The target was a cold-shock domain (CSD) protein, from a family known for binding single-stranded nucleic acids.

Target sequence: MSKGTVKFFNDSKGYGFITEEGSNTDHFVHVSGLIDEIREGDAVEFELQQGKKGLNAVNVQVID

Starting binder, an 83-residue minibinder: SNNGKKLSKAEQAVEVLKPLPALVAALGPEAQRIFERIEREEPGLFKSIAGQRRVMEKIVKELPEAAEYEEIFLEYVRHVLNQ

Backbone model:
Amino acid sequence: MSKGTVKFFNDSKGYGFITEEGSNTDHFVHVSGLIDEIREGDAVEFELQQGKKGLNAVNVQVID
Amino acid sequence: SNNGKKLSKAEQAVEVLKPLPALVAALGPEAQRIFERIEREEPGLFKSIAGQRRVMEKIVKELPEAAEYEEIFLEYVRHVLNQ
């Protein structure tokens, strides 16, 4: 599990980005990878998964 | 007012460079290979928004399914510039 902060999430289109703590690397997240609803500024735990296409943040949960 | 919500120009310059690698990673290995070739051949493109937009255009030309990620790239940049 990795930790990060939601950069933003577009609810209408179902995607956003998470900035990983420590590395300051951004990761793409699709709504299908969410356990919790998220919004800009939320602290989250997540995993990186190599899906059908490429790497996505998945199993995203709010932690604070 | 703008107080406490604005990124400096220096902060914006760093932030706007973050989405392209993330989107290429999300597109998969073929997109990653194209990205790395462009980075080797035209490294100067990776230093600006305009250059990275051109990188995205080159990726879409070779990999048309990447077209939907082009708008996501622009949305991220607009988000940063409006902070």

The site was a sheet face bearing the target's aromatic F8, Y15, F17 and F28, bordered by polar residues including K7, N10, D26 and E40. The binder met it with helices 1 and 5. Nothing here was measured: all structures and binding effects were computed. Each mutant altered the binder and was compared with the incumbent, the best design so far.

## Mutant 1

With A26→N and E75→D, predicted affinity was far lower. No reliable pose emerged. Binder A26 had rested against target F28 and made a backbone hydrogen bond to G54, while binder E75 had hydrogen-bonded to target N10 and Y15. Asparagine may have been too large and polar for that close approach, though this pair could not separate the effects.

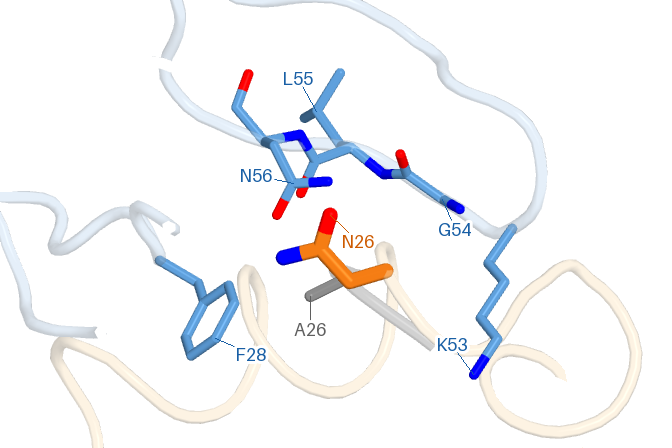
A26→N laid onto the earlier pose near target F28, G54 and L55, with the old side chain gray, the new one orange and target residues blue. Here and below, any dashes link polar atoms that lie close in one sampled model; the discussion ignores those that don't recur across predictions.

## Mutant 2

L27→F with I72→W was predicted to bind much more weakly, and its placement was uncertain. Binder L27 had only grazed the target, but I72 had nestled among target Y15, F17 and F28. Tryptophan plausibly overfilled that space.

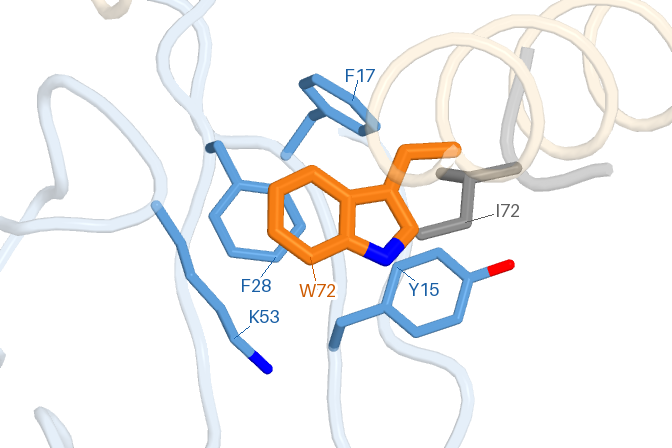
I72→W with target Y15, F17, F28 and K53.

## Mutant 3

A25→G and Q83→K gave much lower predicted affinity. Binder G25 kept the backbone hydrogen bond to target L55 but lost alanine's nonpolar contact, and glycine can also loosen a helix. Binder K83 gained a salt bridge to target E40, while binder H79 lost its hydrogen bond there.

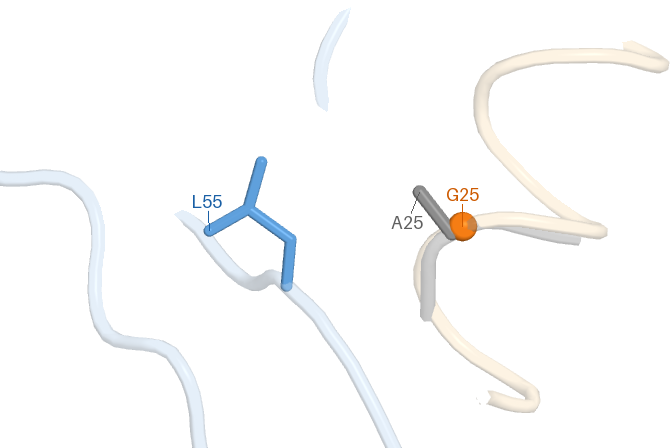
A25→G beside target L55.

## Mutant 4

Predicted affinity fell steeply with A26→L and I72→K. The complex could not be modelled with confidence. Leucine added bulk where the binder's backbone approached the target, and lysine brought charge to the aromatic cluster; either could have been disruptive.

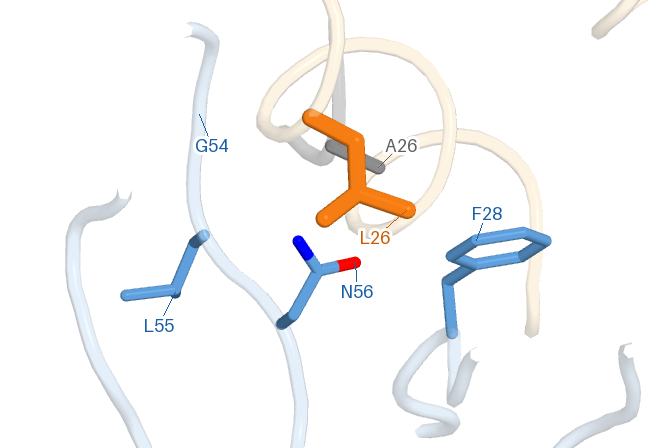
A26→L laid onto the earlier pose near target F28, G54 and L55.

## Mutant 5

The L23→Y, Q83→H mutant was predicted to bind far more weakly and had no dependable pose. Binder L23 had lain against target F17 and F28, where a larger ring with a hydroxyl may not have fitted. Binder Q83 had been peripheral, making its mutation the less likely cause.

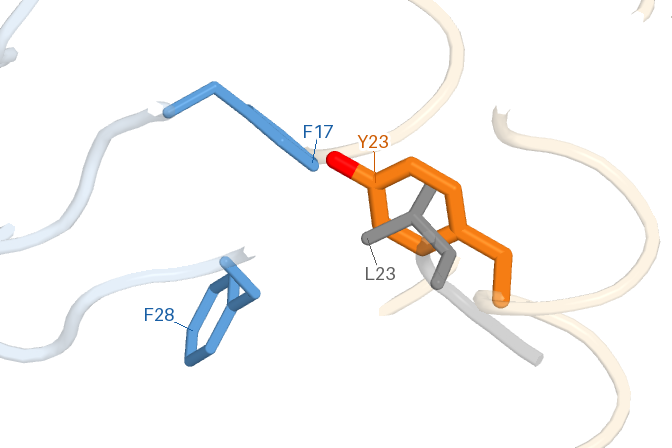
L23→Y with target F17 and F28.

## Mutant 6

With P19→V and E75→D, predicted affinity was higher, and this mutant became the incumbent. Proline had only brushed target F17; valine contacted both F17 and K7, and restored a backbone NH to helix 1. Binder D75 kept the hydrogen bonds to target N10 and Y15 but no longer reached F8, and binder K18 lost its salt bridge to target D26. Improved packing may have outweighed these losses. Aspartate's presence here pointed to A26→N as the problem in mutant 1.

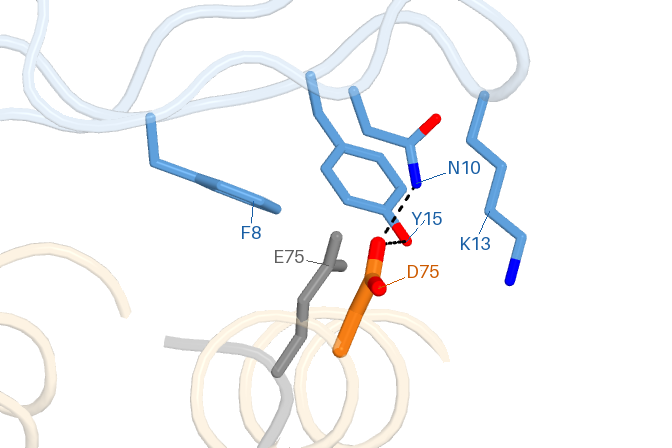
E75→D with target F8, N10, K13 and Y15.

## Mutant 7

K61→E and E70→L left predicted affinity about the same. Neither position, in binder helices 4 and 5, had a lasting target contact before or after. The incumbent was retained.

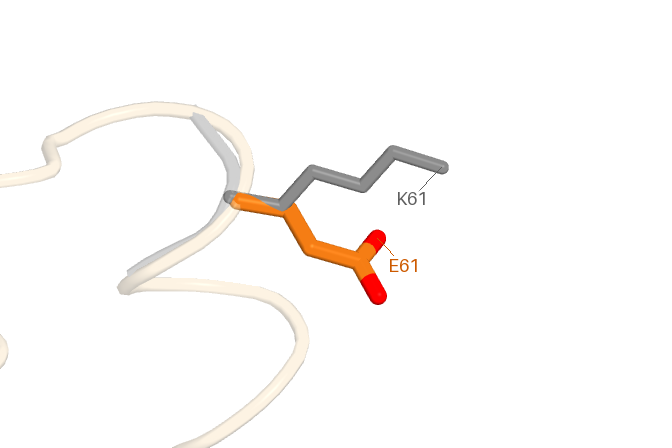
K61→E, with no target residue close enough to draw.

## Mutant 8

A26→V plus Y76→E was predicted to bind much more weakly. No trustworthy pose was found. Binder Y76 had covered target K7, F8 and F17, a surface that charged glutamate would probably suit poorly. Valine, like the earlier replacements at binder position 26, also needed more room than alanine.

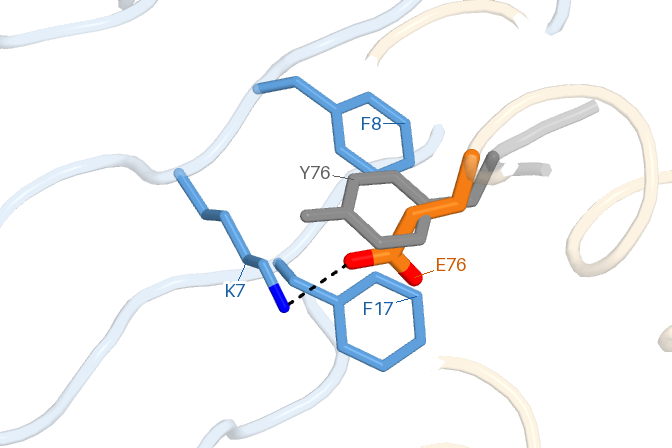
Y76→E with target K7, F8 and F17.

## Mutant 9

For A25→W with I72→T, predicted affinity was far lower. Binder W25 kept the backbone bond to target L55, and T72 still touched target Y15, F17 and F28, so the contacts offered no clear explanation. Threonine may have been too small and polar for those rings.

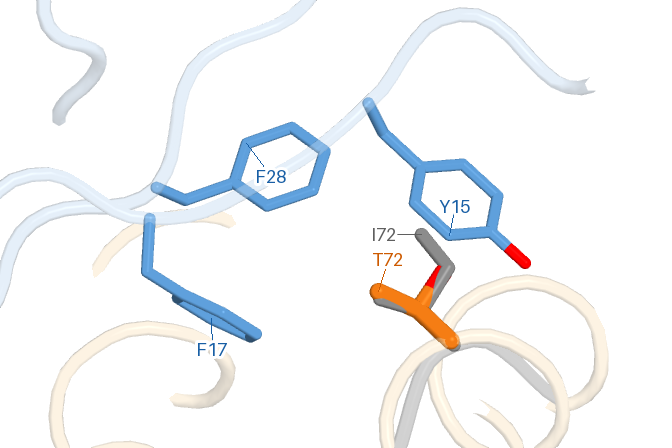
I72→T with target Y15, F17 and F28.

## Mutant 10

L23→V and E65→D lowered predicted affinity sharply. The shorter valine lost target F28 and only skimmed F17, and binder V19 lost its contacts with target K7 and F17. Binder D65 came just within reach of target K53. A new salt bridge between binder E71 and target K13 apparently could not offset the thinner nonpolar core.

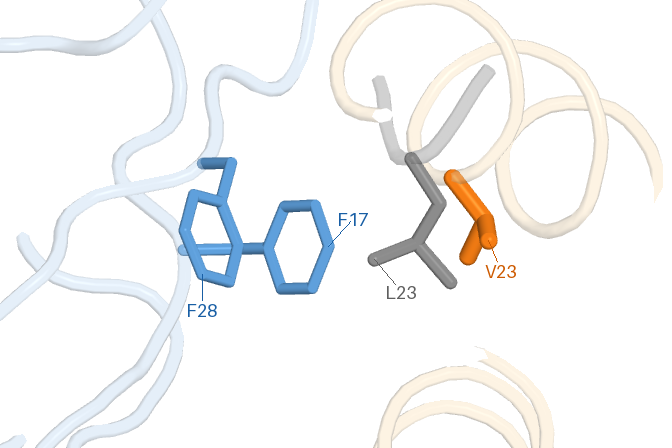
L23→V with target F17 and F28.

## Mutant 11

The mutant carrying A25→H and Y76→V was predicted to bind far more weakly. Binder H25 made only the backbone bond to target L55. Binder V76 retained target F8 and F17 but lost K7, suggesting that tyrosine's reach mattered. Binder K18 regained its salt bridge to target D26 without rescuing the design.

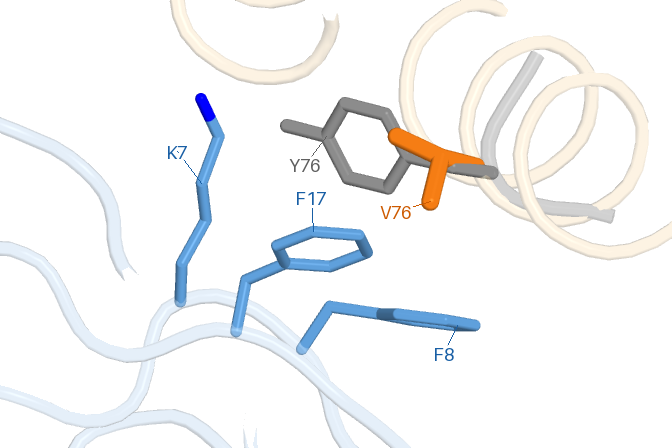
Y76→V with target K7, F8 and F17.

## Mutant 12

A22→S with H79→I had much lower predicted affinity, and its binding mode was unresolved. Binder A22 had fitted against target F17, D26 and H27, where a hydroxyl might be costly to bury. Isoleucine could not replace the hydrogen bond from binder H79 to target E40.

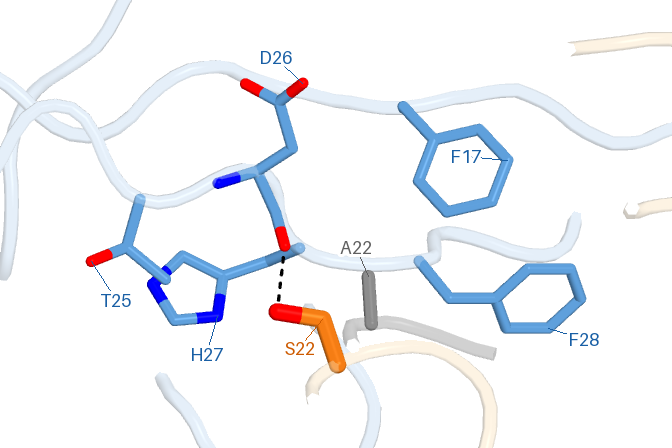
A22→S with target F17, D26, H27 and F28.

## Mutant 13

Predicted affinity dropped far below the incumbent's with V19→P and R78→K. The restored proline touched target F17 and D26 but not K7, and binder I72 lost target F17. Binder K78 avoided arginine's potentially repulsive approach to target K13. This supported a role for V19 in mutant 6, without isolating it.

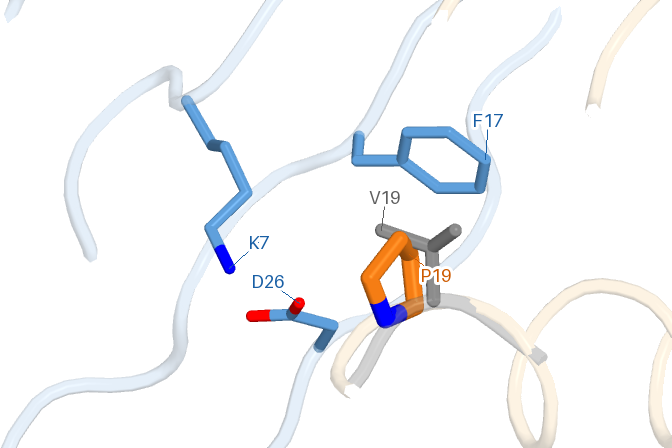
V19→P with target K7, F17 and D26.

## Mutant 14

L27→E and D75→Y produced a mutant predicted to bind much more weakly. Its position on the target remained uncertain. Binder L27 had made only marginal contact with target K53, but could have supported the binder's fold. Bulky tyrosine probably could not reproduce the carboxylate's hydrogen bonds to target N10 and Y15.

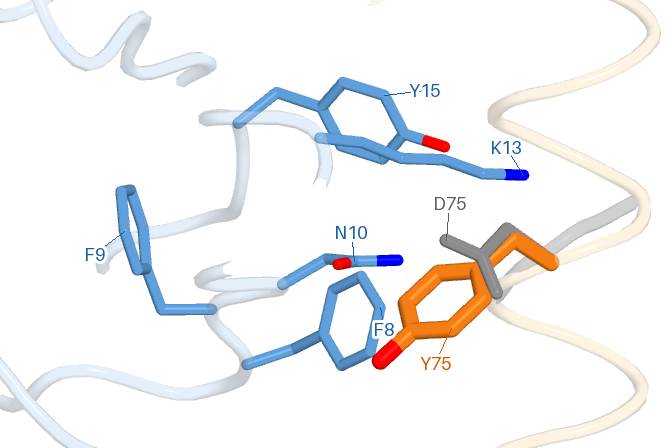
D75→Y laid onto the earlier pose near target F8, N10, K13 and Y15.

## Mutant 15

With E15→K and Y69→R, predicted affinity was much lower. The pose shifted: binder K15 bonded to target D26 and the N24 backbone, but faced a like charge at K7, formerly glutamate's salt-bridge partner. Binder R69 kept little of tyrosine's contact with target F28, and binder A22 left target F17. The new polar bonds seemed a poor exchange.

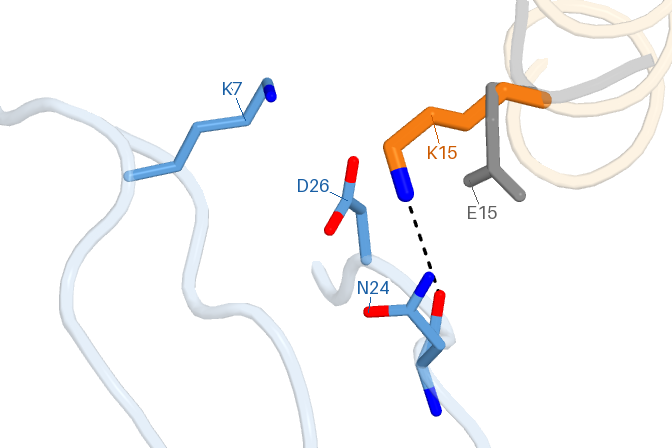
E15→K near target K7, N24 and D26, with the old binder laid onto the new pose.

## Mutant 16

P21→Q with A25→M was predicted to bind more tightly and became the incumbent. Binder M25 kept the backbone bond to target L55 and added side-chain packing, which glycine, tryptophan and histidine had not provided. Its flexible nonpolar chain may have fitted the leucine better. Binder position 21 had no persistent target contact either way, but removing proline could have steadied helix 1, so the credit remained unassigned. Binder Y69 lost target F28, and Y76 lost target F17.

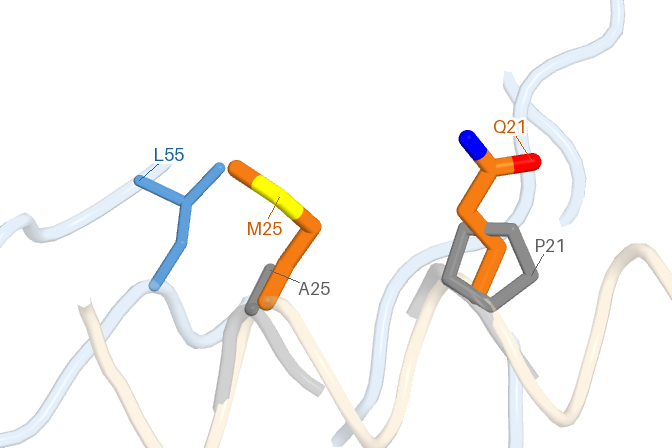
A25→M and P21→Q, with target L55.

## The resulting design

Mutant 16 was the best overall, carrying P19→V, P21→Q, A25→M and E75→D. Its interface was confidently modelled, and it was predicted to bind far more tightly than the starting binder.

Final sequence: SNNGKKLSKAEQAVEVLKVLQALVMALGPEAQRIFERIEREEPGLFKSIAGQRRVMEKIVKELPEAAEYEEIFLDYVRHVLNQ

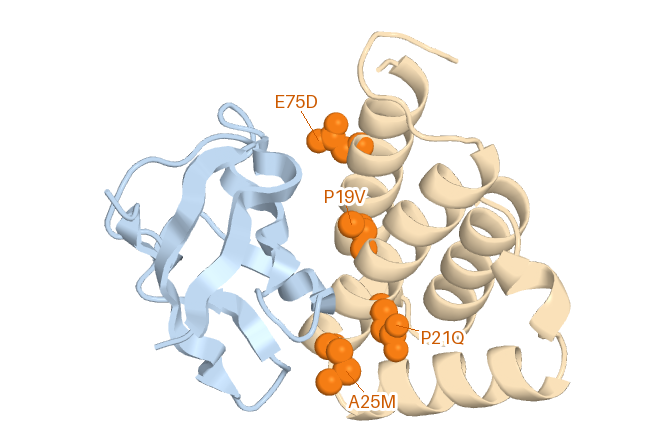
The final complex, with the target pale blue, the binder pale orange and side chains differing from the start as orange spheres.

## What the target wanted

Because mutations came in pairs, individual preferences remained inferences. The predictions favored closely fitted nonpolar side chains over the target's aromatic face: binder V19, L23 and I72, with small alanines at 22 and 26. They also favored a broad ring at binder position 76, against target K7 and F8, and flexible methionine at 25, against target L55.

At the rim, the favored binder residues were E15 for target K7, a carboxylate at 75 for target N10 and Y15, and H79 for target F8 and E40. The predictions argued against enlarging binder position 26, resizing 23 or 72, putting polar groups in the core, returning proline to 19, or trading central packing for peripheral salt bridges.